# Mutating a nanobody against an Asp23/Gls24 protein

The target was a bacterial envelope stress response protein of the Asp23/Gls24 family, possibly a single domain of it.

Target sequence: MSMDFIVSDQAIIQIIGDTLKEFEEIEGLGSDFAKEFIDIFDREEVKRGIKIKRENGKIFIDLLLRVYYLSEISKIAKTIRERVEENLEKLTNCKLEEINIYVIDVKDKSET

Starting nanobody, 112 residues: EVQLVESGGGLVQAGGSLRLSCVASGITLSGRLMAWYRQPPGNERDWVATIFKGATAYADSVKGRFTVSRDNAKNTLYLQMNSLEPEDTATYYCWDNSKNIWGQGTLVTVSS

Here is the predicted structure of the unmutated complex.
């Protein structure tokens, strides 16, 4: 069924980027260093830090994050999922089917 | 196909020790963010410990008692659990962040 509203990938990427600014735990998206992820993501996806897949009107998202802390990654990911889902639905009326959070790097906040 | 298989759980008296293993197939564990989680009976899955490259982090409840490590030659993640307490009773899961894969879990029961 293709009767659902279709939101551009760029709009999704922008909303995600803005949403992640709410999280002090997150240093950024993407990386130039990709060897652990070469079986899952292409180079552009790794550099951008976002993969979007569309299937049967459903949207699936993978986020590749740089974080400041190693603790409770699954809890941080749950909170990010909730906020991204809320903002996408509010701003675009699209429903996110799945969002997965991957940590690709850890940054030392004391070096900023 | 990527699989994580935990082992080493069992029944142990308070004050005792166990070493859990998580053997990976389909991926090379070296340098990846891996974690141990646990799910006490009737409760949510809680973070226990994380390893990423050479860095580790632990939940406050297990610091000083548990040690996460990996053996790259055996492609195996370990959780050494010392000074076990009844509240450590849980099913323990190993998790690979980059593939978002969980093992089946191994049950640890600590009796007083």
């Amino acid at each position: 069924m293709s009767m659902d509203f279709i939101v551009s990938d760029q709009a999704i990427i922008q909303i995600i980027g803005d949403t992640l600014k709410e999280f002090e735990e997150i240093e950024g998206l993407g990386s130039d260093f990709a060897k652990e992820f070469i079986d899952i993501f292409d180079r552009e996806e790794v550099k951008r830090g976002i993969k979007i897949k569309r299937e049967n009107g459903k949207i699936f998202i993978d986020l590749l994050l740089r974080v400041y802390y190693l603790s409770e990654i699954s809890k941080i990911a749950k909170t990010i999922r909730e906020r991204v889902e809320e903002n996408l639905e509010k701003l675009t009326n699209c429903k996110l089917e799945e969002i997965n959070i991957y940590v690709i790097d850890v940054k030392d906040k004391s070096e900023t | 196909e990527v699989q994580l298989v935990e082992s080493g759980g069992g029944l142990v008296q308070a004050g005792g020790s166990l070493r859990l293993s998580c053997v990976a197939s389909g991926i090379t564990l070296s340098g990846r963010l891996m974690a141990w989680y646990r799910q006490p009976p009737g409760n949510e899955r809680d973070w226990v410990a994380t390893i990423f490259k050479g860095a580790t982090a632990y939940a406050d409840s297990v610091k000083g008692r548990f040690t996460v490590s990996r053996d790259n030659a055996k492609n195996t993640l370990y959780l050494q659990m010392n000074s076990l307490e009844p509240e450590d009773t849980a099913t323990y899961y190993c998790w690979d962040n980059s593939k978002n894969i969980w093992g089946q879990g191994t049950l640890v029961t600590v009796s007083s």

In the starting model, the site included target L70 through S74, the stretch from I101 to V106, and a patch around E36 and F37. The nanobody reached it with all three CDR loops and framework residues Y37 and W47. Numbering runs sequentially along each chain, without an antibody scheme.

All structures and binding changes here were computed, not measured.

## Round 1: F52→P

Variant F52→P was predicted to lower affinity and was discarded. In CDR2, binder F52 had rested against target L70, I104, D105 and V106. With proline, the nanobody could not be placed reliably. Proline removes the aromatic surface and constrains the backbone, and either might have unsettled the loop.

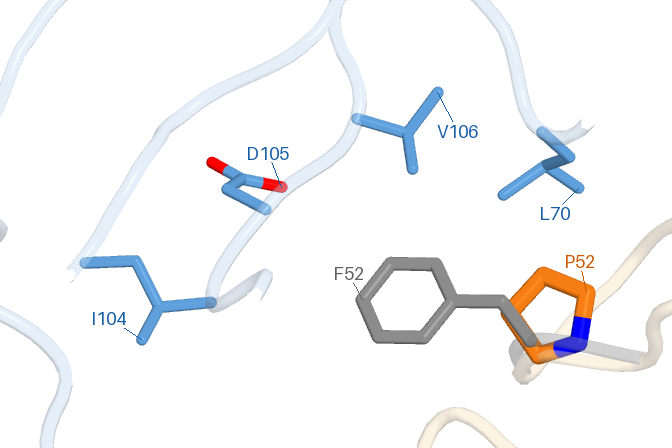
F52→P overlaid on the earlier pose, with the old side chain gray, the new one orange, and target L70, I104, D105 and V106 blue. Dashes in these pictures mark polar contacts in a single prediction; a bond that most other predictions lack is treated as absent in the text.

## Round 2: S98→V

The S98→V variant was a keeper, predicted to bind better. In CDR3, serine had touched target F37. Valine instead lay against target N100 and Y102, and its backbone hydrogen-bonded to target R81, as did that of binder N97. Valine favors extended backbones, which may suit a position beside a target strand.

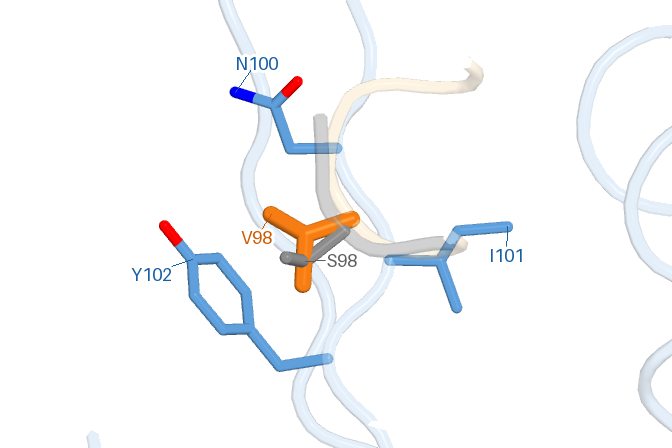
S98→V near target N100, I101 and Y102, with the old binder overlaid on the new pose.

## Round 3: F52→L

For predicted binding, F52→L was beneficial, and it joined the working design. Leucine kept contact with target L70, V103, D105 and V106 but gave up I104. Among several shifts elsewhere, binder L33 reached target I73 and binder Y37 gained a hydrogen bond to target S74, while binder T50 lost one. The gain may have come from this resettling.

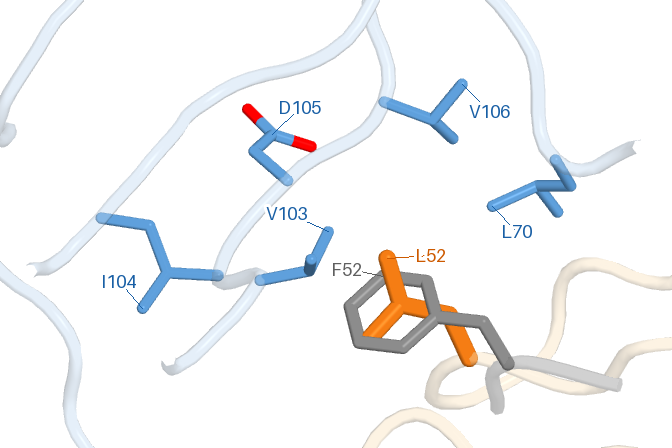
F52→L beside target L70 and V103 through V106.

## Round 4: A55→I

The binder was altered by A55→I, and its modelled grip tightened, so the mutation stayed. In CDR2, alanine had only grazed target L70 and V106. Isoleucine reached L70 properly, and covering that hydrophobic side chain apparently outweighed binder L52 losing target D105 and V106.

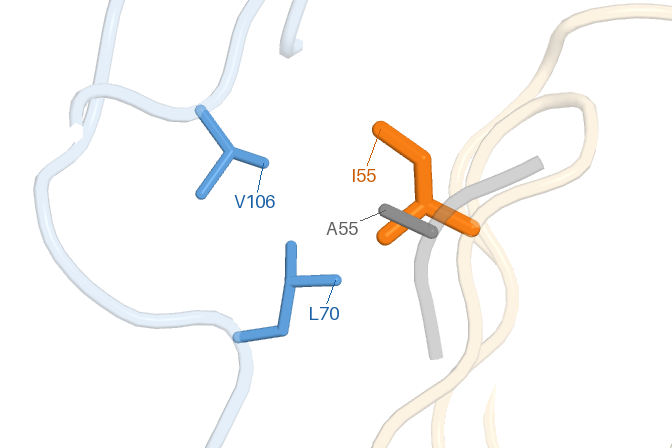
A55→I beside target L70 and V106.

## Round 5: N97→L and V98→F

With N97→L and V98→F in place, the binder fell far below the working design in predicted binding, and both were dropped. The original CDR3 pair had hydrogen-bonded to target R81 and the backbone of target I101. The variant had no dependable pose, so neither mutation could be singled out.

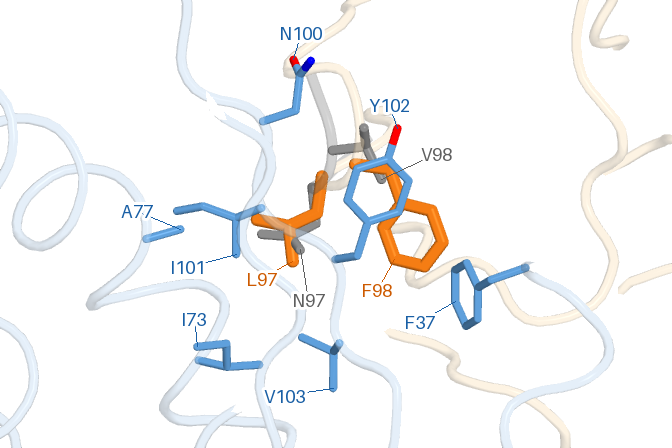
N97→L and V98→F among target residues including I73, A77 and N100 through V103.

## Round 6: L52→W

Variant L52→W was computed to be affinity-lowering, so leucine stayed. Tryptophan extended this CDR2 position's contacts from target L70 and V103 to I104, D105 and V106, and hydrogen-bonded to the V103 backbone. However, binder L33 lost target I73, and binder Y37 lost packing and a hydrogen bond at target S74. Those losses may have outweighed the local gains.

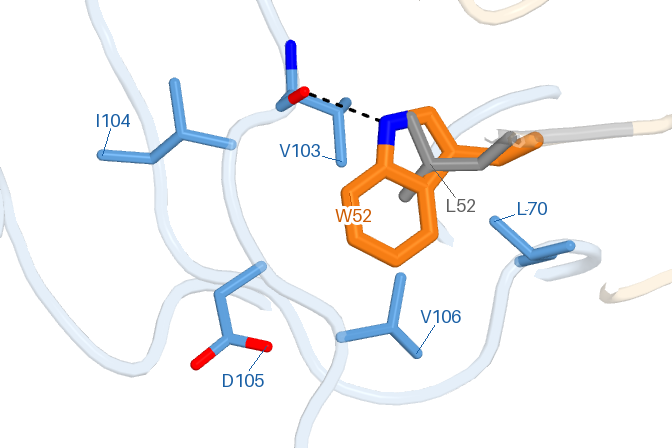
L52→W beside target L70 and V103 through V106.

## Round 7: G31→S and T50→R

The G31→S, T50→R variant was one to drop, with far worse predicted binding. G31 in CDR1 had brushed target F37, while T50 in CDR2 had sat against target L70 and hydrogen-bonded to its backbone. No trustworthy complex emerged. A long, charged arginine may fit poorly beside L70, though it was never tried alone.

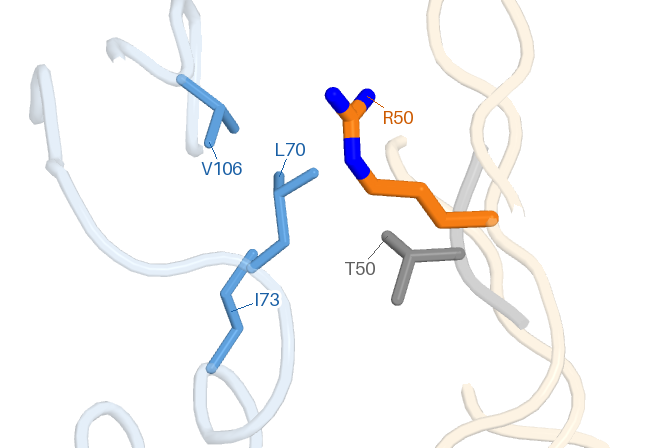
T50→R near target L70, I73 and V106.

## Round 8: I55→F

As far as modelled binding went, I55→F was strongly detrimental and was rejected. The CDR2 side chain traded target L70 for V106, and binder V98 lost its backbone hydrogen bond with target I101. Together with the alanine result, this suggested that reaching L70 mattered more than sheer size.

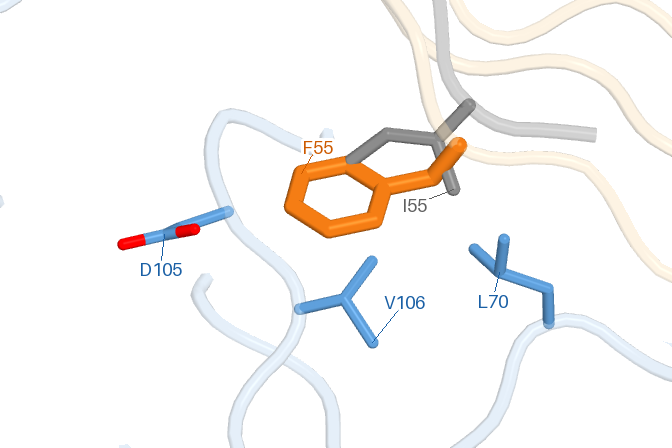
I55→F near target L70, D105 and V106.

## Round 9: W95→V

Altering the binder by W95→V greatly loosened its predicted grip, so tryptophan remained. This CDR3 residue had covered target I73 and S74, whereas valine made no consistent contact. Binder L33 and Y37 also lost contacts with those two residues, suggesting that the large ring helped seat its neighbors.

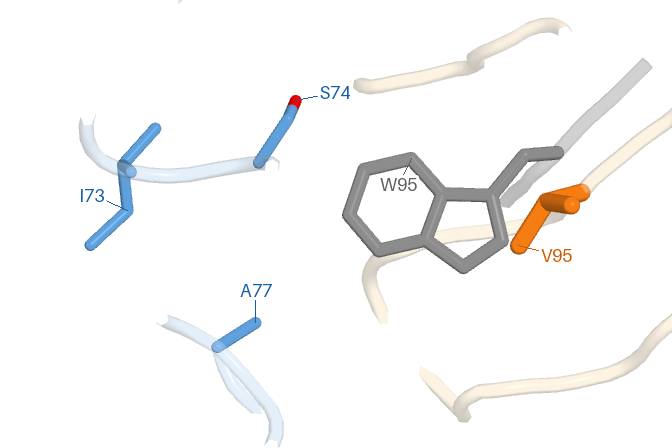
W95→V beside target I73, S74 and A77.

## Round 10: A57→V and N100→D

With A57→V and N100→D in place, the binder was predicted to outperform the working design, and both were carried forward. In CDR2, valine touched target L70 as alanine had, perhaps with more hydrophobic surface. In CDR3, binder N100 had leaned on target R81, but aspartate only skimmed it, despite the complementary charge. The contacts did not clearly explain the gain.

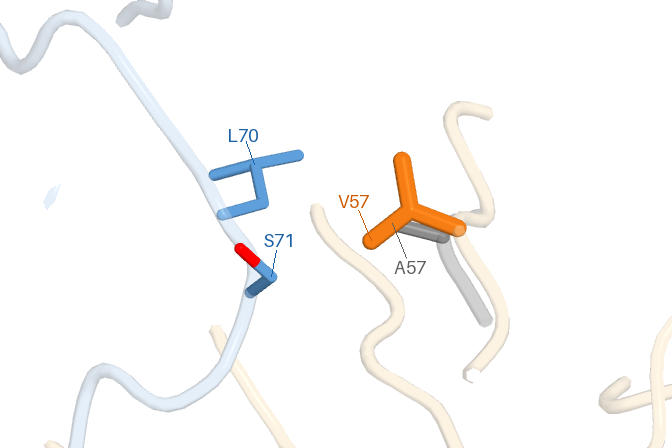
A57→V beside target L70 and S71.

## Round 11: N97→F

Variant N97→F was predicted to roughly preserve affinity and was not adopted. In CDR3, phenylalanine kept the backbone hydrogen bond to target R81 but exchanged asparagine's bond to the target I101 backbone for packing against I73, A77, I101 and V103. The nonpolar contact may have just repaid the lost bond.

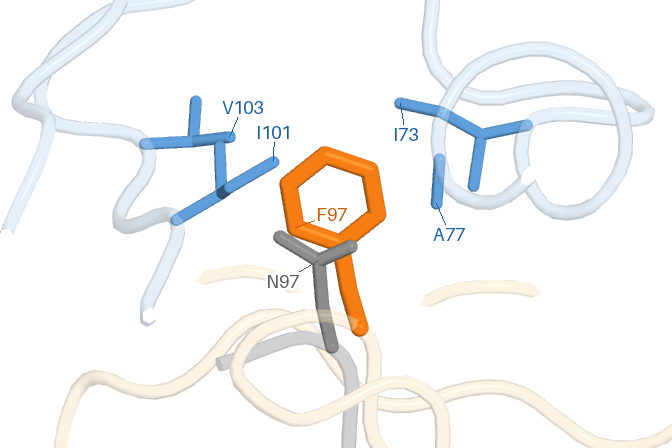
N97→F among target I73, A77, I101 and V103.

## Round 12: L52→W and N97→M

The L52→W, N97→M variant was a keeper, expected to bind better. In CDR2, tryptophan added target I104, V106 and a hydrogen bond to the V103 backbone. In CDR3, methionine replaced asparagine's polar contact with packing against target I73, A77, I101 and V103.

Unlike in round 6, binder L33 and Y37 kept their contacts. Flexible methionine may have helped accommodate tryptophan, but it was never tried alone, and round 10 had also changed the background.

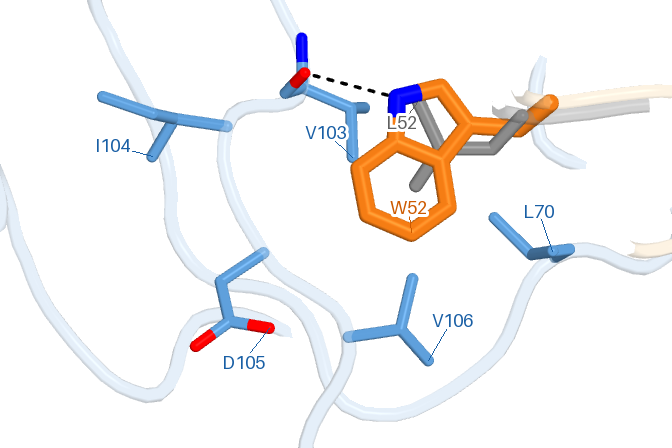
L52→W against target L70 and V103 through V106.

## Round 13: V57→T and D100→V

For predicted binding, V57→T with D100→V was highly detrimental, and neither was kept. Threonine resembles valine in shape but is polar, and this CDR2 residue now only skimmed target L70 and S71. Binder position 100 lost its charge and remained marginal to target R81. Either change might explain why binder L33 and Y37 lost contacts with target I73 and S74.

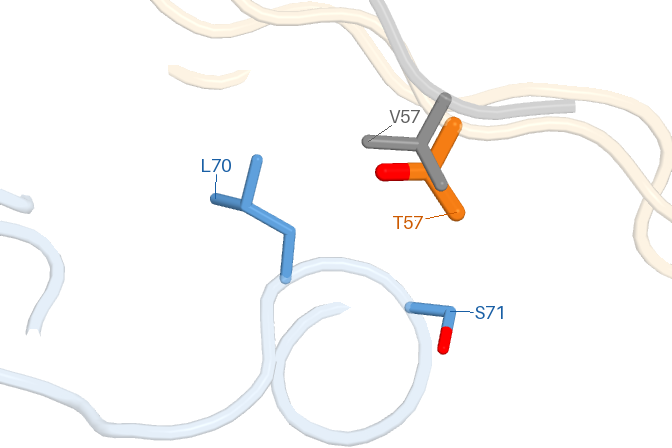
V57→T beside target L70 and S71.

## Round 14: W95→D and M97→N

The binder was altered by W95→D and M97→N, and its computed grip loosened sharply, so both were discarded. Aspartate hydrogen-bonded to target S74, and asparagine to the target I101 backbone. However, both CDR3 positions gave up their packing around target I73 and A77, and binder Y37 lost its hydrogen bonds to S74. The new polar bonds seemed poor compensation.

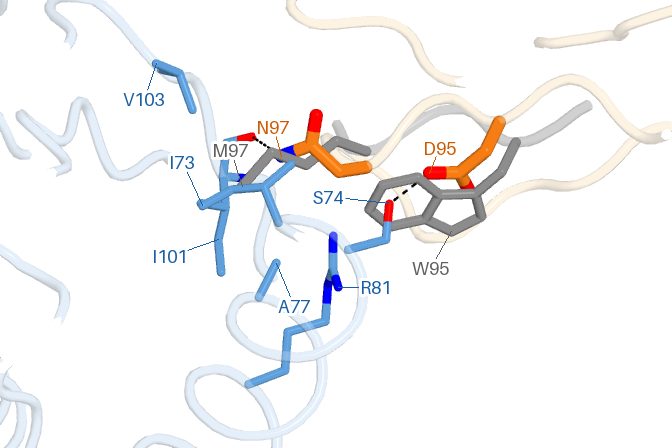
W95→D and M97→N near target I73, S74, A77, R81, I101 and V103.

## Round 15: V98→F

With V98→F in place, the binder was predicted to underperform the working design, so valine stayed. Phenylalanine preserved this CDR3 position's packing against target N100 and Y102 and both backbone hydrogen bonds. Binder K99 went from hydrogen-bonding target N100 to simply touching it, but otherwise the contacts offered little explanation.

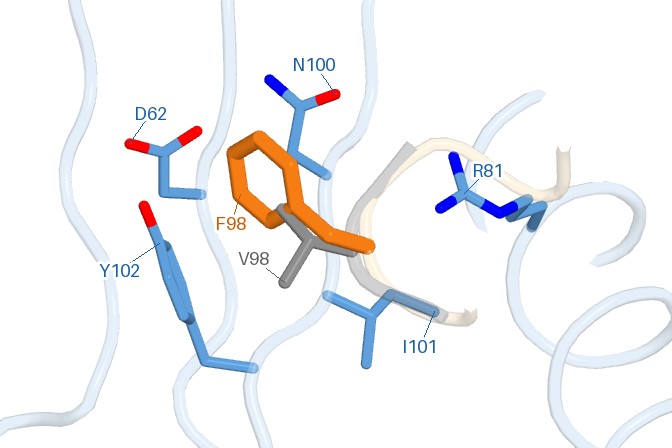
V98→F near target D62, R81, N100, I101 and Y102.

## Round 16: M97→F and V98→F

The variant combining M97→F and V98→F was computed to lower affinity greatly and was set aside. Both CDR3 positions kept their partners, but binder L33 lost target I73 and binder K53 lost packing against target E36. The drop exceeded that of V98→F alone, suggesting that adjacent rings were harder to accommodate.

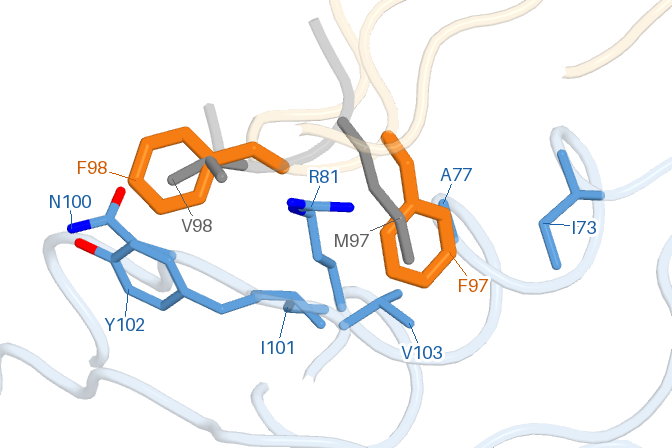
M97→F and V98→F near target I73, A77, R81 and N100 through V103.

## Round 17: K53→A and W95→V

The K53→A, W95→V variant was one to drop, predicted to bind far worse. CDR2 lost K53's salt bridge to target E36, and CDR3 lost W95's packing against target I73, S74 and A77. Neither replacement held a lasting contact. Because W95→V had already been very costly alone, the salt bridge's value remained unclear.

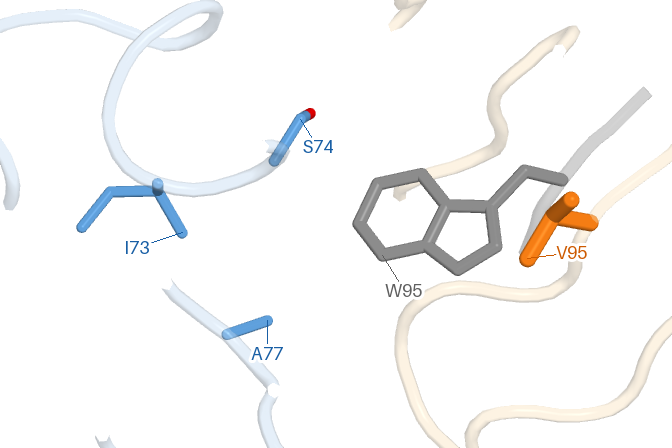
W95→V near target I73, S74 and A77.

## The final design

The best design came from round 12 and carried F52→W, A55→I, A57→V, N97→M, S98→V and N100→D. Its predicted binding was far better than the starting nanobody's, and its interface was modelled with confidence.

Final sequence: EVQLVESGGGLVQAGGSLRLSCVASGITLSGRLMAWYRQPPGNERDWVATIWKGITVYADSVKGRFTVSRDNAKNTLYLQMNSLEPEDTATYYCWDMVKDIWGQGTLVTVSS

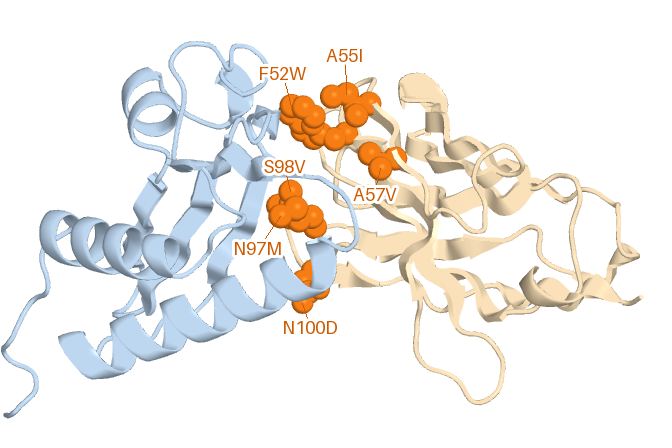
The final complex, with the target pale blue, the binder pale orange, and side chains that differ from the start as orange spheres.

## What this target wants from a binder

Around target I73 and A77, the predictions favored hydrophobic cover from binder W95 and M97, although methionine's gain came only together with W52. They also favored preserving binder L33 against target I73 and binder Y37 against target S74: every variant that lost these contacts fared worse.

Along the target strand from N100 to Y102, the predictions preferred valine at binder position 98 to serine or phenylalanine. Its backbone bonded to target I101 and R81, while binder K99 formed a salt bridge with target E98.

Around target L70, they favored aliphatic side chains at binder positions 55 and 57, alongside T50's hydrogen bond, although V57's contribution was never separated from D100's. Binder position 52 suited leucine or tryptophan, depending on the surrounding sequence.

The predictions argued against proline at binder position 52, phenylalanine at 55 or 98, a small residue at 95 and, less certainly, arginine at 50. Extra contacts at one position did not guarantee a gain when they came at the expense of others.